# Antibody variants against a DUF1687 protein from Onygenales

A lone tryptophan, set in a helical segment, was the most distinctive residue of the site examined on the DUF1687 domain-containing protein from Onygenales. The site also included an aspartate-bearing helix and a loop near the amino terminus.

Target sequence: MFRFHKTLDIITLFHKPSLASSTKALNVLQKASTAIKERSTTSSSGAPLRGSDFELNVTEEPPTADQLSLIMDYMTSSPLASGGIGVGKPGDLVSGATDRPDAIKKLKENADSFIRPVVVDWNNGKAVVATSESAILKLLSEET

Starting antibody Fv: VH: QVQLQESGPGLVKPSETLSLTCTVSGFIVSKYDLHWVRQAPGKGLEWLGVIRGSGSTTYNTPFTSRLTISVDTSKNQFSLKLSSVTAADTAVYYCARTGVLVLSHWGQGTLVTVSS VL: EIVLTQSPDFQSVTPKEKVTITCRASQSIEAKLHWYQQKPDQSPKLLIKHFFLPESGIPSRFSGSGSGTDFTLTINSLEAEDAATYYCQQNYGTPDTFGQGTKLEIK

The predicted pose of the binder on its target:
């Protein structure tokens, strides 16, 4: 569709279907995506407070090393995020990891070491290990 | 909406101090990393420095002895002072703010000419 | 200290064609390579952040790829409005640095 040649914000769920917490995260994200799209399309006279649609990317693949590095930046050193939710250590993302280089090494050695679910808002620099609906909804809140 | 606007004299004499102010709206200066970047006419972009929300500064190496970046939280502004200017300092000066670790919001730029 | 070298410096291109601009870093900068577009008499505009991630609202014909030291900005079907100078920028090391720029003109 040619009128959709503009890029939306991308939110990725690193999903593990066998985990109830990951399936719940998917559900929350899908409902939020639908609700935001309907508000944006039906409220043309009244702009939403945030006004941003997003593209939901659901993947069962682990992040690439570059993606993991960026996720760790988002979780540990973001100057814009101080909400406590999503603040974590490398071991919260990669099983047994002690620091950033170790997390990258362990992920390369064993892709199953990546701990799911993880929700990432790439464009707004937010990442969280999604264990609750409130954490995901806080991630979807934009600072404007 | 986030906006940044540079202001200051367009002409500065050699050996004097170039002084610019960036007035912002839509955000609070103390919450963001705030940068200055310049561009000599017909040339590329040159990063000058940053002031962080903490108040700490980092300057590009050639400017460490001449450059001061500061914040005025009461006016929601930040500023640049560049001492001992020469013709080589003639440029468009931009203020900019980070979004997510990246310079996503820029002012319009203001030309400063250094000439006698 | 980290030098970014763009190629080419200048390119005159026909609308609808694919354009590729490269940026090579003097050392590994991980994912911390960003692309800007600057039209004449305008401030720079962020296009691509973290080498691969388009800024929201940017036309989808712009994409980025690369790894470590070698990065590419691609415009798949050039439009007349894409006439501009394009800069890569890194914020991995201090100071932040920009590439020298690539000027695109439309024939």
């Amino acid at each position: 569709m040619f009128r959709f040649h503009k890029t939306l914000d991308i939110i990725t769920l690193f999903h593990k279907p066998s985990l109830a917490s990951s399936t719940k995260a998917l559900n929350v994200l899908q409902k939020a995506s639908t609700a935001i799209k309907e508000r944006s399309t039906t409220s043309s006279s009244g702009a939403p407070l945030r006004g941003s649609d997003f593209e939901l990317n659901v993947t069962e693949e682990p992040p690439t090393a570059d993606q993991l590095s960026l996720i760790m930046d988002y979780m540990t050193s973001s100057p814009l995020a101080s909400g406590g939710i999503g603040v974590g250590k490398p071991g919260d993302l990669v099983s047994g990891a002690t620091d950033r280089p170790d997390a990258i090494k362990k992920l390369k050695e064993n892709a199953d070491s990546f701990i799911r679910p993880v929700v990432v808002d790439w464009n707004n620099g937010k990442a969280v290990v999604a264990t609750s609906e409130s954490a995901i909804l806080k991630l979807l809140s934009e600072e404007t | 909406q986030v906006q940044l606007q540079e202001s200051g004299p367009g002409l500065v004499k050699p050996s004097e101090t170039l002084s610019l102010t960036c007035t912002v709206s839509g955000f609070i200066v103390s919450k963001y990393d705030l940068h200055w970047v310049r561009q000599a006419p017909g040339k590329g972009l040159e990063w000058l420095g940053v002031i962080r929300g903490s108040g700490s500064t980092t300057y590009n190496t050639p400017f460490t002895s001449r450059l001061t970046i500061s914040v005025d939280t009461s006016k929601n502004q930040f500023s640049l002072k560049l001492s001992s200017v020469t013709a080589a300092d003639t440029a468009v000066y931009y203020c900019a703010r980070t979004g997510v670790l990246v310079l996503s919001h820029w002012g319009q730029g203001t030309l400063v000419t250094v000439s006698s | 200290e980290i030098v970014l070298t763009q190629s080419p410096d200048f390119q005159s291109v026909t609308p609808k064609e694919k354009v590729t601009i490269t940026c090579r870093a003097s050392q590994s900068i991980e994912a911390k390579l960003h692309w800007y577009q600057q039209k004449p008499d305008q401030s720079p505009k962020l296009l691509i952040k973290h080498f691969f991630l388009p800024e929201s609202g940017i036309p989808s014909r712009f994409s980025g790829s690369g790894s470590g030291t070698d990065f590419t900005l691609t415009i798949n079907s050039l439009e007349a409005e894409d006439a501009a100078t394009y800069y890569c920028q890194q914020n991995y090391g201090t100071p932040d640095t920009f590439g020298q720029g690539t000027k695109l003109e439309i024939k």

All structures and effects on binding were computed, not measured. Each variant was made from, and compared with, the incumbent, the best design up to that point. Antibody residues are labelled heavy or light and numbered sequentially along each chain.

## The heavy CDR3 and light CDR2 loops

The first variant changed heavy glycine 99 to phenylalanine, in CDR3. The starting design could not be placed reliably on the target, so the glycine had no assignable contacts. The edit likely left predicted complex formation unaffected and was not kept. Placement remained uncertain.

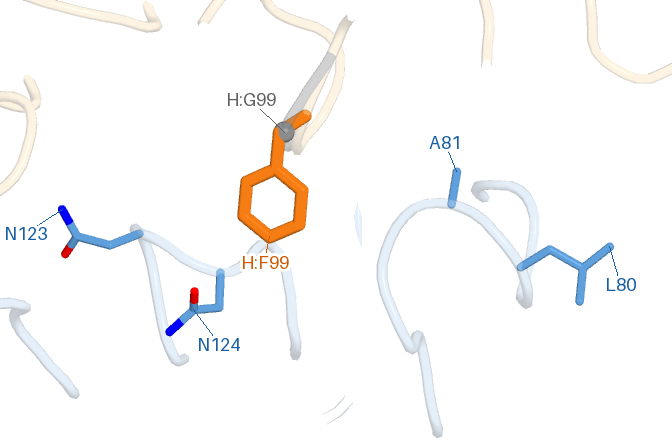
Heavy glycine 99 to phenylalanine, with the old residue in gray, the new in orange, and target Leu80, Ala81, Asn123 and Asn124 in blue. Throughout, dashed lines are the polar contacts of just the one model drawn; a bond that most other predictions lack is treated as absent in the text.

The next edit was light proline 54 to histidine, in CDR2, where contacts were equally undefined. Predicted affinity was lower than the incumbent's. Histidine may have loosened a loop that proline restrained, but no dependable complex was available to show this.

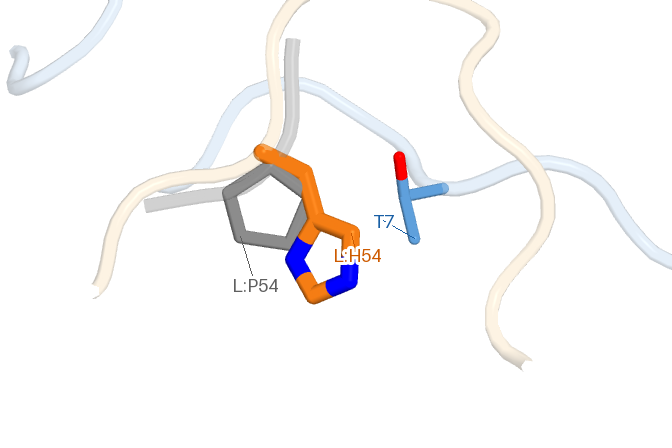
Light proline 54 to histidine, shown with target Thr7.

Changing light histidine 50 to leucine, again with no known partner, seemed to diminish modelled affinity. The binding geometry stayed unresolved, so contacts offered no explanation.

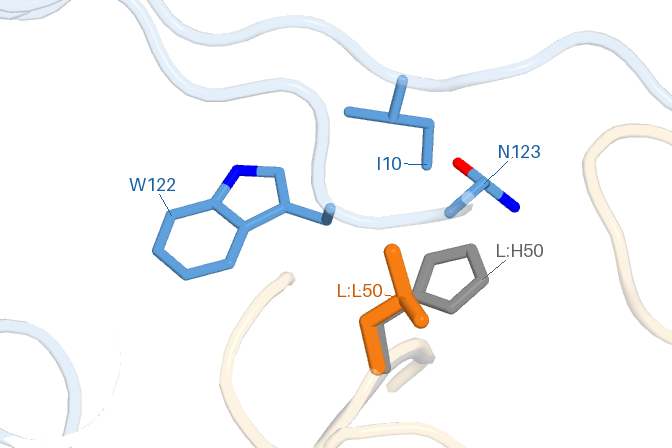
Light histidine 50 to leucine, with the earlier antibody overlaid on the new pose near target Ile10, Trp122 and Asn123.

Light serine 56 to arginine replaced another residue without assignable contacts. The edit was predicted to favor complex formation, and this variant became the incumbent. The antibody now took a defined position: light Arg56 lay against target Asp9, formed a salt bridge with it, and hydrogen-bonded to the backbone of target Asp53. A long, positively charged side chain probably anchored CDR2 by reaching both target loops.

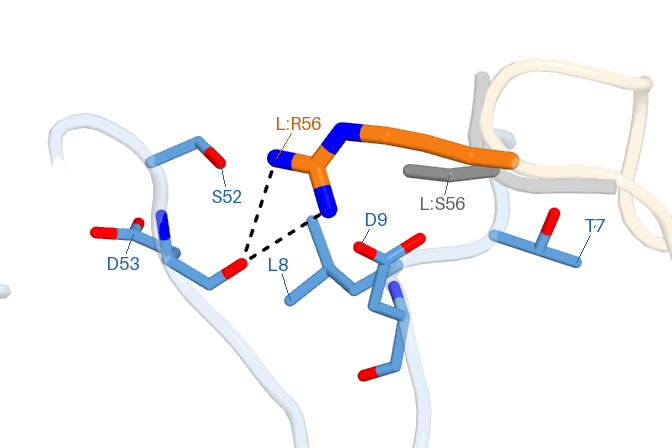
Light serine 56 to arginine, shown with target Thr7, Asp9, Ser52 and Asp53.

## The helical face of the target

Light phenylalanine 52, which touched target Leu70 and Trp122, was changed to tryptophan. Predicted affinity was higher than the incumbent's, and the edit was carried forward. Light Trp52 kept only the Trp122 contact, while light Lys32 no longer sat near the like charge of target Arg100. The broader aromatic surface, the reduced repulsion or both may have contributed.

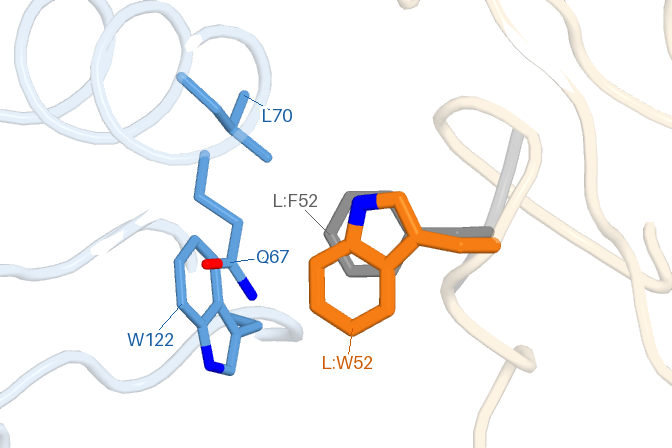
Light phenylalanine 52 to tryptophan, beside target Gln67, Leu70 and Trp122.

Heavy glycine 99 to phenylalanine was then tested in this background, where the glycine made no persistent target contact. The edit seemed to diminish computed affinity. The phenylalanine rested against target Asp66, and the antibody adopted a different pose. Bulk that made little difference to the unsettled starting design may have been incompatible with the incumbent's arrangement.

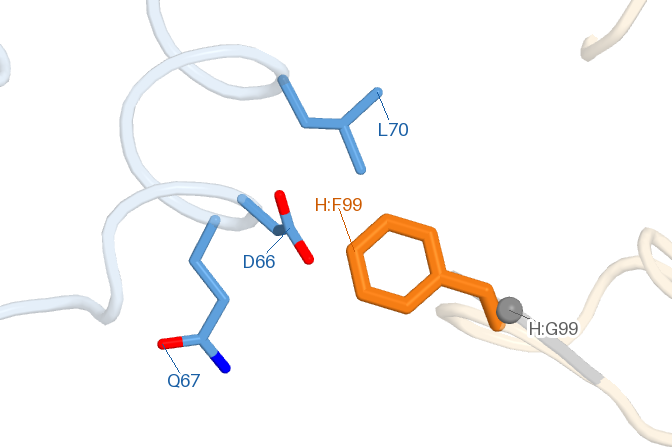
Heavy glycine 99 to phenylalanine, with the earlier antibody overlaid on the new pose near target Asp66, Gln67 and Leu70.

## Light CDR2 between target Trp122 and Thr7

Light tryptophan 52 to leucine altered the residue resting on target Trp122. The edit was predicted to disfavor complex formation strongly. Leucine found no lasting partner, light Leu53 left target Asn123, and light Glu55 and Gly57 lost backbone hydrogen bonds to target Thr7. Light Lys49 met Asn123 instead. The large ring had probably helped seat the neighboring stretch of the loop.

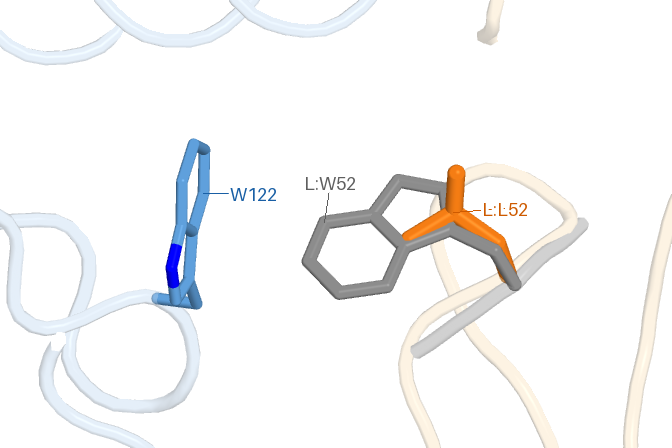
Light tryptophan 52 to leucine, shown with target Trp122.

Light proline 54 to tyrosine replaced a residue that lay against target Thr7 and hydrogen-bonded through its backbone to target Asn123. Predicted affinity was far lower than the incumbent's. The tyrosine touched target His5 and the antibody shifted, separating light Leu53, Glu55 and Arg56 from their respective contacts with target Asn123, Thr7 and the packing surface of Asp9. Light Lys32 again approached target Arg100. Together with the histidine result, this suggested that the loop needed proline's compact, rigid ring.

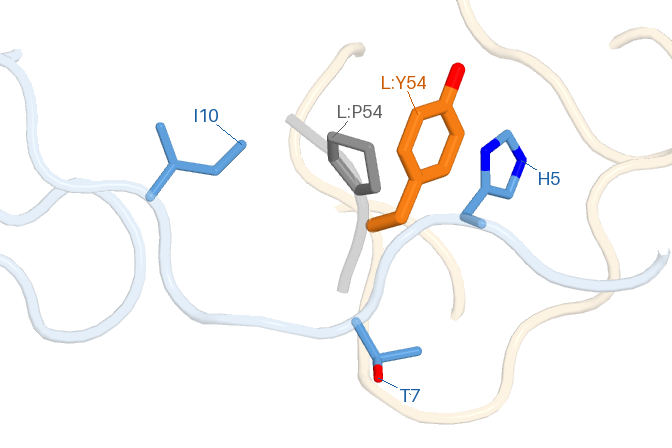
Light proline 54 to tyrosine, shown with target His5, Thr7 and Ile10.

Light glutamate 55, whose backbone hydrogen-bonded to target Thr7, was changed to phenylalanine. The edit seemed to diminish modelled affinity sharply. The hydrogen bond survived and light Lys49 gained contact with target Asn123, so the contacts did not explain the drop. Glutamate may have supported the loop's own conformation.

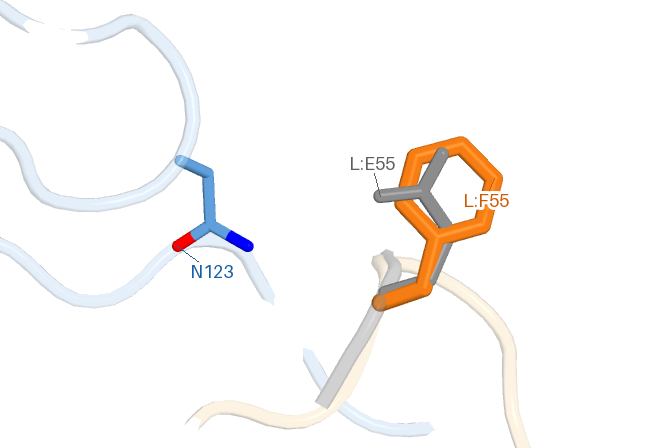
Light glutamate 55 to phenylalanine, shown with target Asn123.

Light tryptophan 52 to isoleucine exchanged the partner of target Trp122 for a β-branched side chain. In the model, this likely disfavored complex formation by a wide margin. Isoleucine made no stable contact, light Glu55 and Gly57 again lost hydrogen bonds to target Thr7, and light Lys49 settled on target Asn123. The parallel with leucine implied that hydrophobicity alone could not replace an aromatic face.

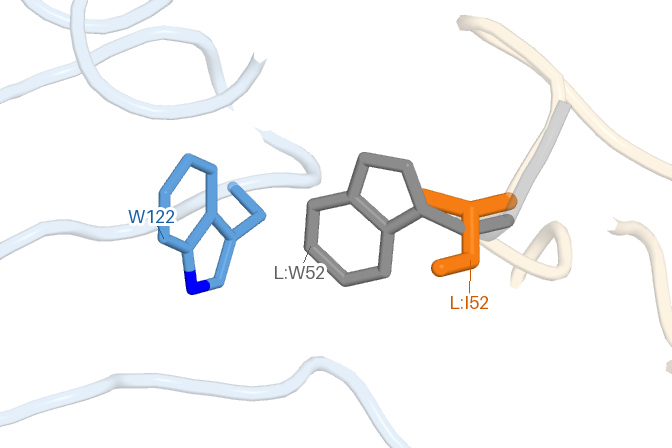
Light tryptophan 52 to isoleucine, shown with target Trp122.

## The aspartates of the target helix

Light lysine 32, in CDR1, formed a salt bridge with target Asp73 and was changed to tyrosine. The variant's predicted affinity fell far below the incumbent's. Tyrosine still hydrogen-bonded to Asp73, but a neutral hydroxyl was apparently a poor substitute for a positive charge.

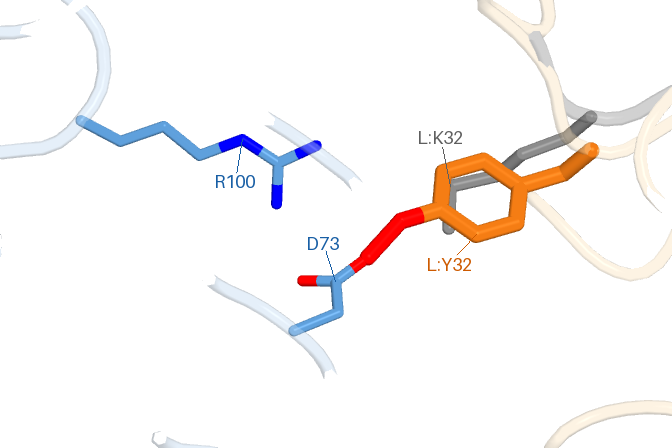
Light lysine 32 to tyrosine, shown with target Asp73 and Arg100.

Light phenylalanine 51 to glycine removed a CDR2 ring that lay against target Asp66. The edit seemed to enhance computed affinity, and the variant became the incumbent. Glycine made no persistent contact, but light Ser67, in the framework, gained a hydrogen bond to Asp66. The carboxylate probably benefited from trading a nonpolar neighbor for a polar one.

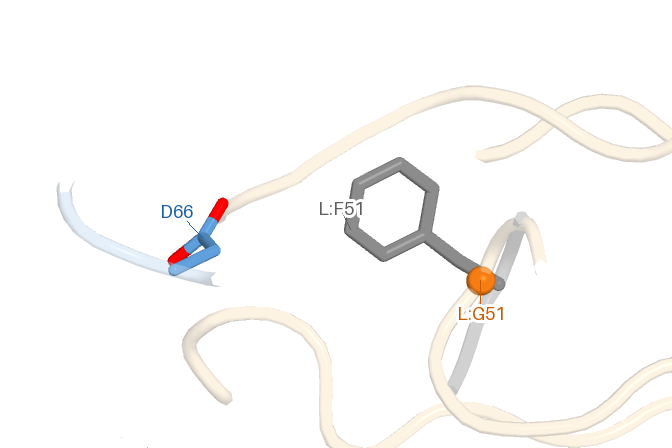
Light phenylalanine 51 to glycine, shown with target Asp66.

Light lysine 32 to asparagine put a short amide in place of the salt-bridge partner of target Asp73. The edit was expected to disfavor complex formation. Asparagine did not engage the target consistently. Both neutral replacements thus pointed to a need for the charge pair.

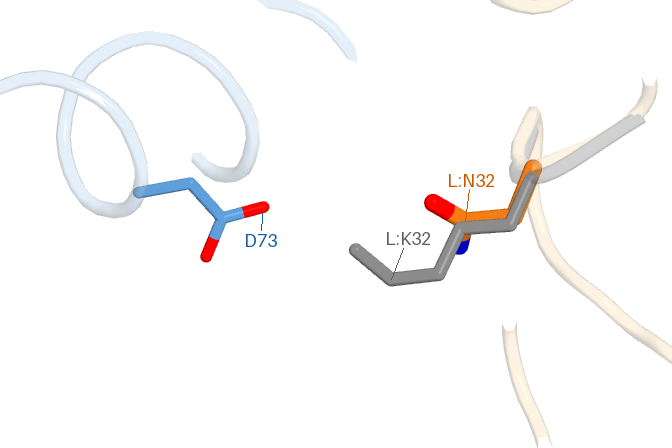
Light lysine 32 to asparagine, shown with target Asp73.

## The target loops at Asp9 and Asp53

Light arginine 56 to serine restored the starting residue. The arginine had packed and formed a salt bridge with target Asp9, and had hydrogen-bonded to target Ser52 and the Asp53 backbone. Predicted affinity was lower than the incumbent's, so arginine stayed. Serine offered only a hydrogen bond to Asp9, presumably lacking the charge and reach to hold both loops.

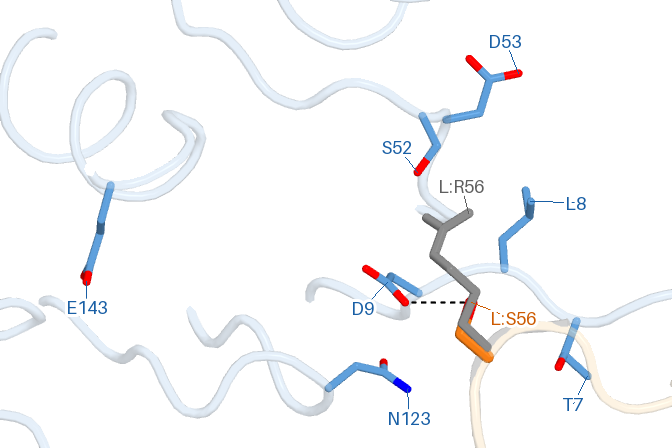
Light arginine 56 to serine, shown with target Thr7, Asp9, Ser52 and Asp53.

## The interface as a whole

The best design combined three light-chain edits: serine 56 to arginine, phenylalanine 52 to tryptophan and phenylalanine 51 to glycine. Its predicted binding was far better than that of the starting design, and its interface was modelled with confidence.

Final antibody Fv: VH: QVQLQESGPGLVKPSETLSLTCTVSGFIVSKYDLHWVRQAPGKGLEWLGVIRGSGSTTYNTPFTSRLTISVDTSKNQFSLKLSSVTAADTAVYYCARTGVLVLSHWGQGTLVTVSS VL: EIVLTQSPDFQSVTPKEKVTITCRASQSIEAKLHWYQQKPDQSPKLLIKHGWLPERGIPSRFSGSGSGTDFTLTINSLEAEDAATYYCQQNYGTPDTFGQGTKLEIK

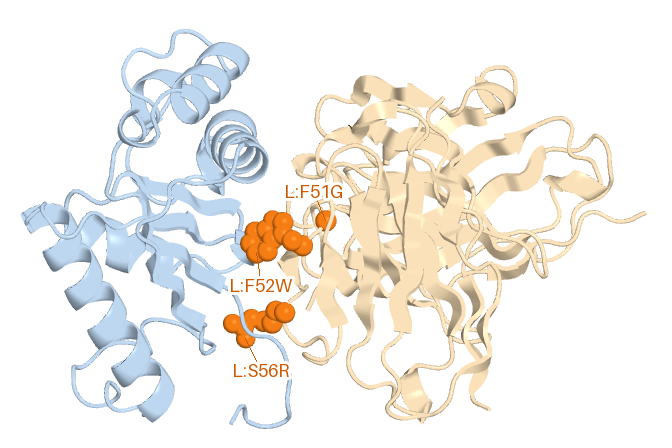
The final complex, with the target in pale blue, the antibody in pale orange and the residues that differ from the start as orange spheres.

Light CDR2 and the adjoining framework carried most of the modelled interface. Light His50 touched target Leu70, and light Trp52 and Leu53 lay against target Trp122. The backbones of light Glu55, Gly57 and Ile58 hydrogen-bonded to target Thr7, and that of light Ser60 to target His5. Heavy Val100 and Leu101, which were never varied, met target Tyr74.

The predictions favored a large aromatic ring at light 52 for target Trp122, and long cationic side chains at light 56 and 32 for target Asp9 and Asp73, respectively. They preferred glycine to phenylalanine at light 51, which left target Asp66 with a polar partner, and supported keeping light His50, Pro54 and Glu55. They argued against aliphatic residues at light 52, neutral residues at light 32 or 56, and aromatic bulk at light 54, light 55 or, once the pose was defined, heavy 99.